# A nanobody against the helical face of a NifU-like protein

A phenylalanine is the most distinctive residue of this site on the NifU-like protein from Tenacibaculum. It lies on a helical surface that mixes aliphatic side chains with acidic and basic ones. All structures and binding effects described here came from computation, and none is an experimental finding.

Target sequence: MSVETQSKVEKALEEIRPFLISDGGNIKLLSVENNIVKVQLEGACSGCSVNQMTLKNGVEATIKRHAPEIEEVINVA

Starting nanobody (VHH): QVQLVESGGALVQPGGSLRLSCAASGFLDDIHIDRWYRQAPGKEREWVAGMLAVIDKTSYEDSVKGRFTISRDDARNTVYLQMNSLKPEDTAVYYCNVRDDDEYWGQGTQVTVSS

The two are predicted to dock like this:
Amino acid sequence: MSVETQSKVEKALEEIRPFLISDGGNIKLLSVENNIVKVQLEGACSGCSVNQMTLKNGVEATIKRHAPEIEEVINVA
Amino acid sequence: QVQLVESGGALVQPGGSLRLSCAASGFLDDIHIDRWYRQAPGKEREWVAGMLAVIDKTSYEDSVKGRFTISRDDARNTVYLQMNSLKPEDTAVYYCNVRDDDEYWGQGTQVTVSS
């Protein structure tokens, strides 16, 4: 795992976190391994199936913007 | 290249309302982040509100929550800041900011809240 890659992923999550916190949610970084990021969406949106794909896609796009080497972002329920 | 032009700044009385506009020229991808910042005289530029349109989420700095609303008109490629219940401490130059692969800033629009 690259320290630079993890730092970029953390920066991406800090950009997204304000949008989640305002609705009573959050996002937790679980791991960055082999260019795969695992996250956990928490709070008000964790059980909302209507918004989970939209949230996952937006999170993944933001992470890849900061760390283009990331191949996949997985939300672990 | 994206260019941002803010408008709508004015002199208003305390308790008044004002709507700022930020028109973008050029292409913005679906995952761009729209933000408003402000800078009061003698202070650092501070974040006010943000919108991540792809997930339809907004966020606000605590002092403006409940009074300010960020919104977007995709057809006009324009983001707005509706400011209600304005206070003298809201006096500042307001800047539009957009982030996609790059970061873009507008020139600023002056809001003055004074009796």

Residues are numbered sequentially along each chain, without an antibody numbering scheme. Every substitution was in the binder, and each mutant was built on and compared with the best design so far. The starting nanobody had no reliably modelled binding position.

## The CDR loops and the helical face

The binder was changed by L52G+T58K+D101T, and predicted binding was impaired. The mutant lost a hydrophobic side chain and gained a positive charge in CDR2, and lost a negative charge in CDR3. Neither version docked reliably, so no contact explained the result.

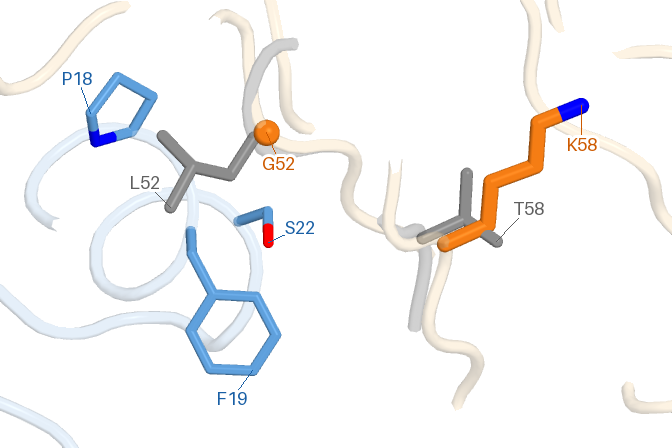
L52G+T58K near target P18, F19 and S22, with old side chains in gray, new ones in orange and target residues in blue. Dashes in these pictures mark polar contacts in a single prediction; the text follows the consensus of the predictions, so the two can differ.

With R99Y in place, predicted binding fell. An aromatic ring replaced a positive charge in CDR3, but the binder's position remained uncertain and the cause could not be traced.

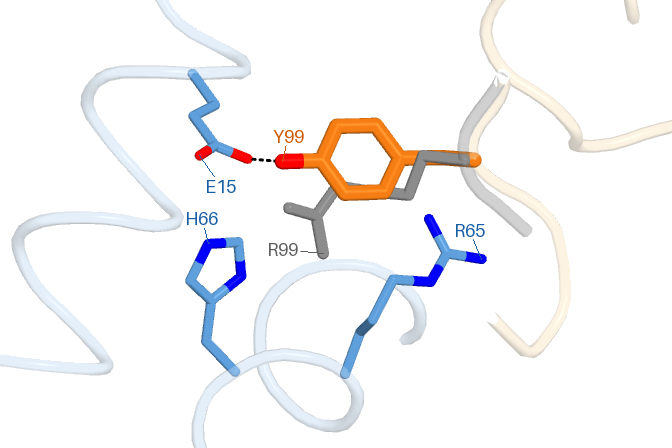
R99Y near target E15, R65 and H66.

After I33V+T58I, modelled binding moved downward. Trimming a methyl group in CDR1 and making CDR2 more hydrophobic produced no dependable interface to interpret.

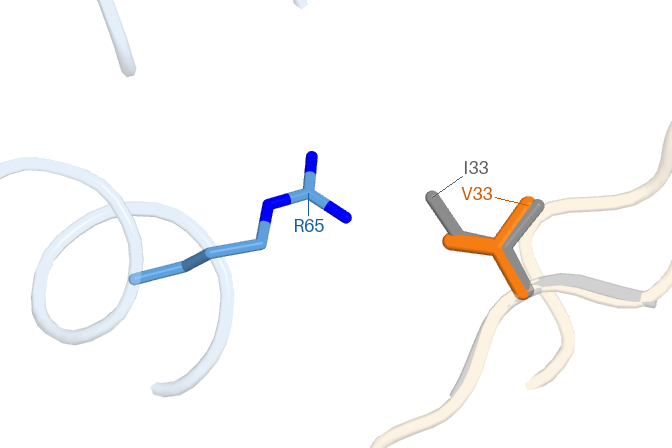
I33V near target R65.

The mutant G50E+S59K+D101F was classed as affinity-reducing in the prediction. It put two charges in CDR2 and a ring in CDR3, again without a settled binding position. The starting sequence remained the best design so far.

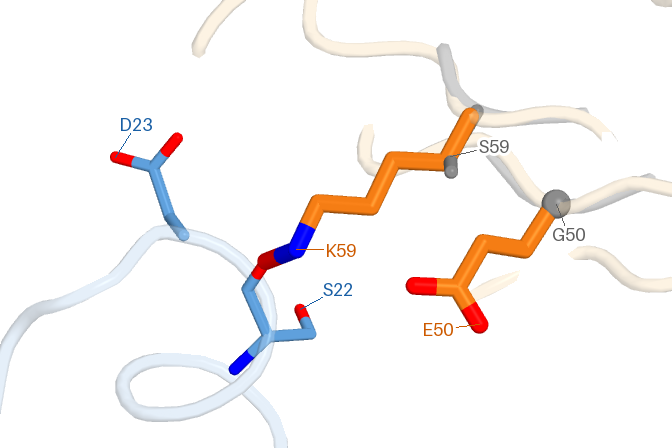
S59K+G50E near target S22 and D23.

## The hydrophobic patch and its charged edges

L52W gave a predicted gain in affinity and was carried forward. The leucine version had no defined interface, whereas the CDR2 tryptophan lay against target I16, F19, L55, G58 and V59. Its broad indole ring probably anchored the binder by covering nonpolar surface that leucine could not span, with the missing side chain at target G58 leaving room for it.

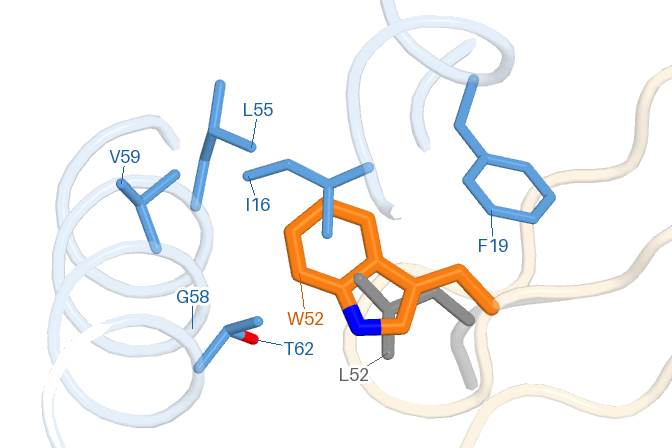
L52W with target I16, F19, L55, G58, V59 and T62.

G50V+D101K shifted predicted binding unfavorably. Binder G50 had only grazed target F19, while binder D101 had formed a salt bridge with target R65. The mutant no longer docked reliably. Lysine may have been repelled by that arginine, or valine may have crowded CDR2.

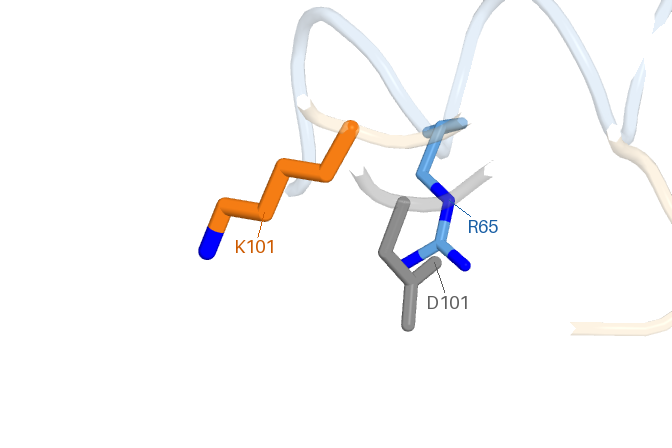
D101K near target R65.

The changes I55V+R99E had no clear net effect on computed binding. In CDR2, binder I55 had rested on target V50 and L55, and the shorter valine met target T54 instead. Binder R99 had formed a salt bridge with target E15, whereas glutamate sat close to that like charge and hydrogen-bonded to target H66.

Elsewhere, binder I31 and S59 gained hydrogen bonds to target R65 and S22, respectively, while binder V54 left target G58 and the salt bridge from binder D101 disappeared. Gains and losses may have cancelled, and the pair was not adopted.

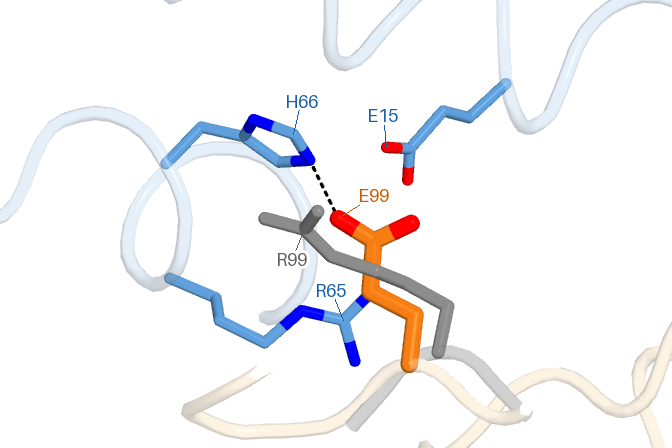
R99E with target E15, R65 and H66.

With M51Y+V54Q+S59W in CDR2, predicted binding fell sharply. Binder M51 had brushed target F19, and binder V54 had lain against target G58. Binder S59 had contacted target P18 and F19 and hydrogen-bonded to the P18 backbone. The mutant had no dependable binding position, perhaps because two large rings and a polar amide fitted poorly on this close, largely nonpolar surface.

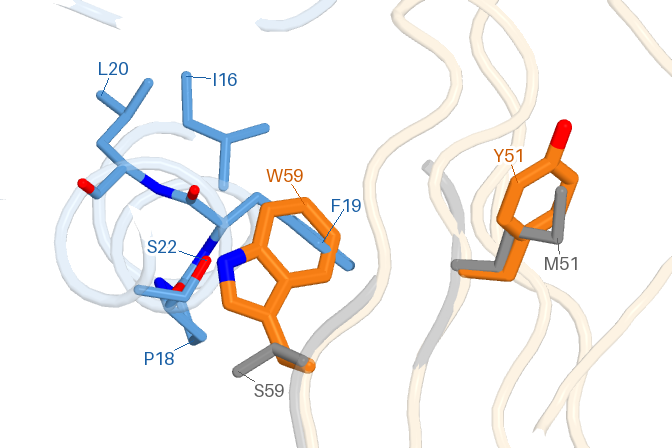
S59W+M51Y near target I16, P18, F19, L20 and S22.

## The surface from E15 to R65

After H32L+R99E, modelled binding moved steeply upward, and both substitutions were kept. In CDR1, histidine had made only marginal contact with target R65, but leucine packed against both T62 and R65. Binder E99 again gave up the salt bridge to target E15, remained near that acid and hydrogen-bonded to target H66.

The binder also shifted. Its D30 gained a backbone hydrogen bond with target R65, framework W47 reached target P18, and W52 hydrogen-bonded to target T62. Binder D29 lost a salt bridge with target R65, and binder I31 left target A61 and R65. Leucine plausibly suited the threonine methyl and the arginine's aliphatic stem. The earlier neutral mutant containing R99E also pointed toward H32L, although neither substitution was tested alone.

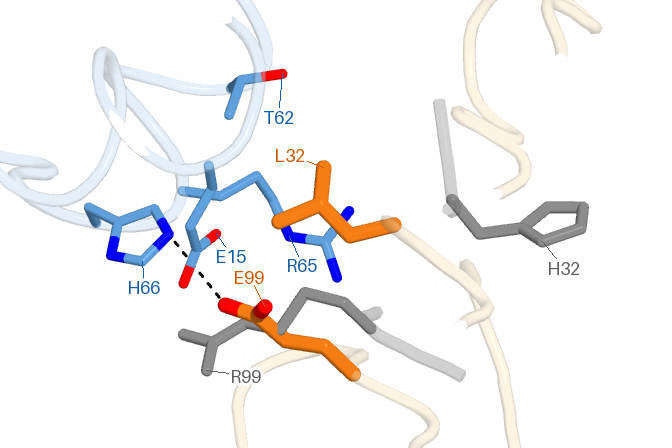
R99E+H32L with target E15, T62, R65 and H66.

The mutant G50N+T58I was predicted to be strongly affinity-reducing. Both binder residues had lightly touched target F19, with T58 also near target S22, and afterward no reliable complex emerged. Such slight contacts explained little, although a side chain at binder position 50 may have lacked room.

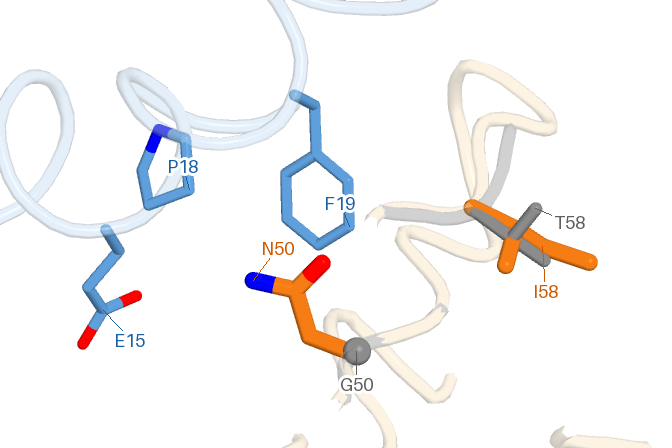
G50N+T58I near target E15, P18 and F19.

I33E+T58H+D100Q gave a large predicted loss in affinity. Binder I33 had packed against target E15 and F19, T58 had skimmed target F19 and S22, and D100 had made a backbone hydrogen bond with target R65. The mutant could not be placed with confidence. A carboxylate between an acid and an aromatic ring was a likely liability, but the three effects were not separated.

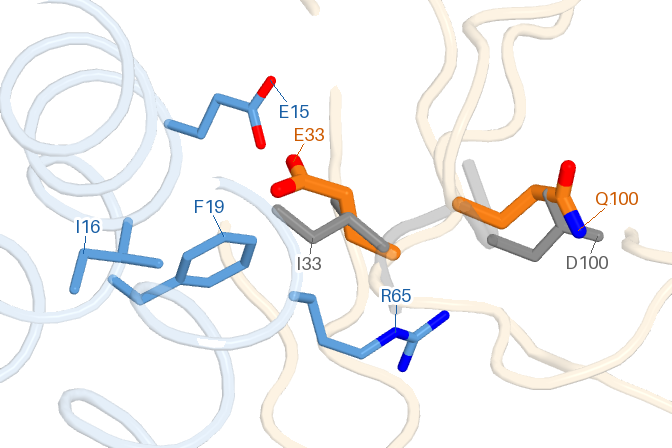
I33E+D100Q near target E15, I16, F19 and R65.

L32W+G50Y shifted computed binding very unfavorably. Large rings replaced the leucine lying on target T62 and R65 and the glycine beside target F19, and the binding position became uncertain. Either ring could have been too bulky.

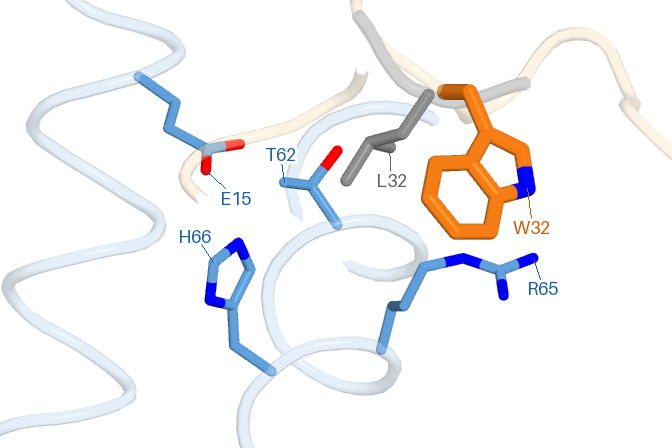
L32W near target E15, T62, R65 and H66.

When the binder was changed by L32E alone, predicted binding was impaired. Glutamate kept leucine's packing against target T62 and R65, and added a salt bridge with R65 and hydrogen bonds to T62, including its backbone. Binder W52 and I55 picked up target L55 and T54, respectively, while binder I33 lost target E15 and binder I55 lost target N57. The extra polar bonds may not have repaid the cost of stripping water from a carboxylate, so leucine stayed.

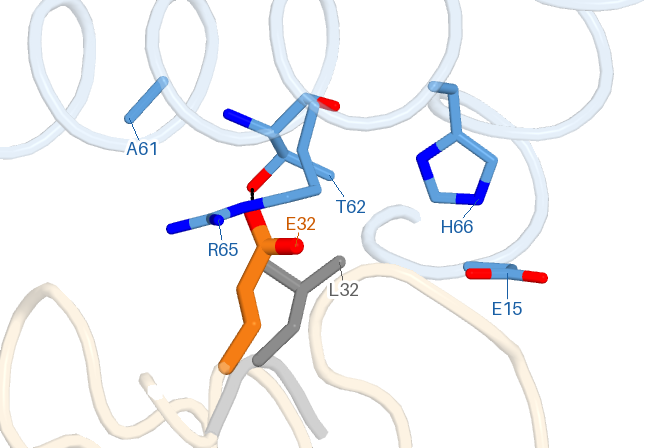
L32E with target E15, A61, T62, R65 and H66.

With I33R in place, predicted binding dropped steeply. Isoleucine had packed against target E15 and F19, and the arginine mutant had no trustworthy binding position. Although arginine could in principle pair with E15, the position seemed to need a compact hydrophobic side chain. The earlier mutants with glutamate or the smaller valine here were consistent with that reading.

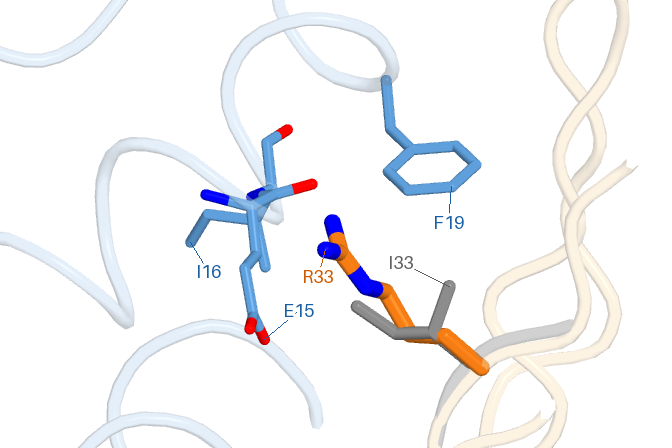
I33R near target E15, I16 and F19.

## The rim around P18 and F19

After D34I+A53V+S59A, modelled binding moved upward, and all three were carried forward. Binder positions 34 in CDR1 and 53 in CDR2 had no persistent target contact before or after. Binder A59 kept serine's packing on target F19 but lost its hydrogen bonds to target S22 and the P18 backbone. Binder I55 moved from target N57 to T54. These contacts did not explain the gain, which may have come from better support of the loops within the nanobody.

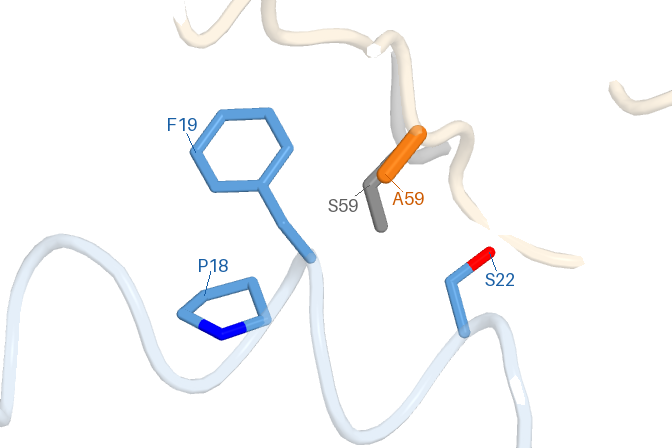
S59A with target P18, F19 and S22.

The mutant R35E+G50K was classed as strongly affinity-reducing in the prediction. Binder R35 in CDR1 had formed a salt bridge with target E15, and binder G50 had sat at the edge of target F19. Reliable docking was lost. Glutamate would be expected to repel E15, and lysine may have crowded the aromatic ring, so either could have been responsible.

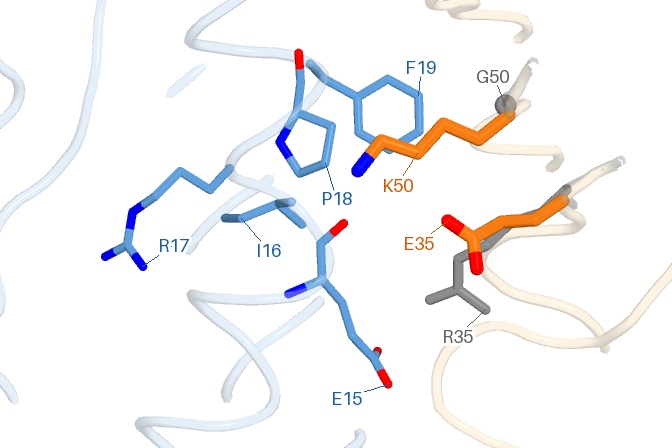
G50K+R35E near target E15, I16, R17, P18 and F19.

## The complete interface

The best design overall carried H32L+D34I+L52W+A53V+S59A+R99E. Its predicted binding was far better than that of the start, and its interface was modelled with confidence.

Final sequence: QVQLVESGGALVQPGGSLRLSCAASGFLDDILIIRWYRQAPGKEREWVAGMWVVIDKTAYEDSVKGRFTISRDDARNTVYLQMNSLKPEDTAVYYCNVEDDDEYWGQGTQVTVSS

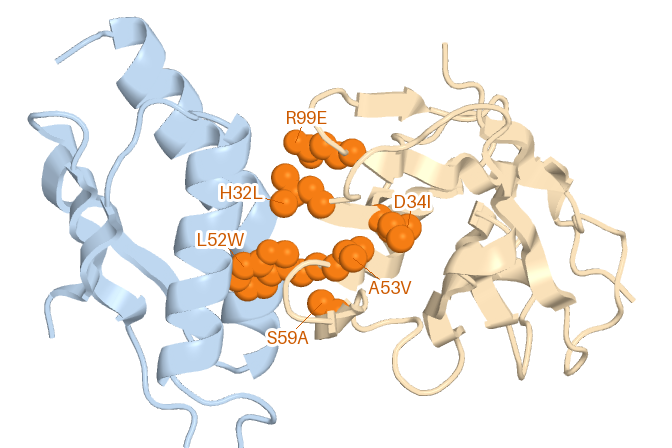
The final complex, with the target in pale blue, the binder in pale orange and side chains that differ from the start as orange spheres.

The predictions favored a hydrophobic center built around target F19. The clearest support was for tryptophan at binder position 52, covering target I16, F19, G58 and V59 and hydrogen-bonding to T62. They also favored isoleucine at binder 33, against target E15 and F19, and leucine at binder 32, against target T62 and R65. Binder A59 added a small contact with target F19, while binder W47 and I55 covered target P18 and T54.

Charged partners sat around this center. Binder R35 paired with target E15, binder K57 with target D23 while also touching F19, and binder D101 with target R65, which made a backbone hydrogen bond with binder D30 as well. Binder E99 reached target H66, but it lay near target E15 and its own benefit was unproven.

The predictions argued against charge at binder positions 32 and 33, even where a salt bridge was available. More tentatively, they favored keeping binder G50, avoiding bulky rings at binder 32, 51 and 59, and preserving the charges of binder R35 and D101, since each of those changes appeared only alongside other substitutions.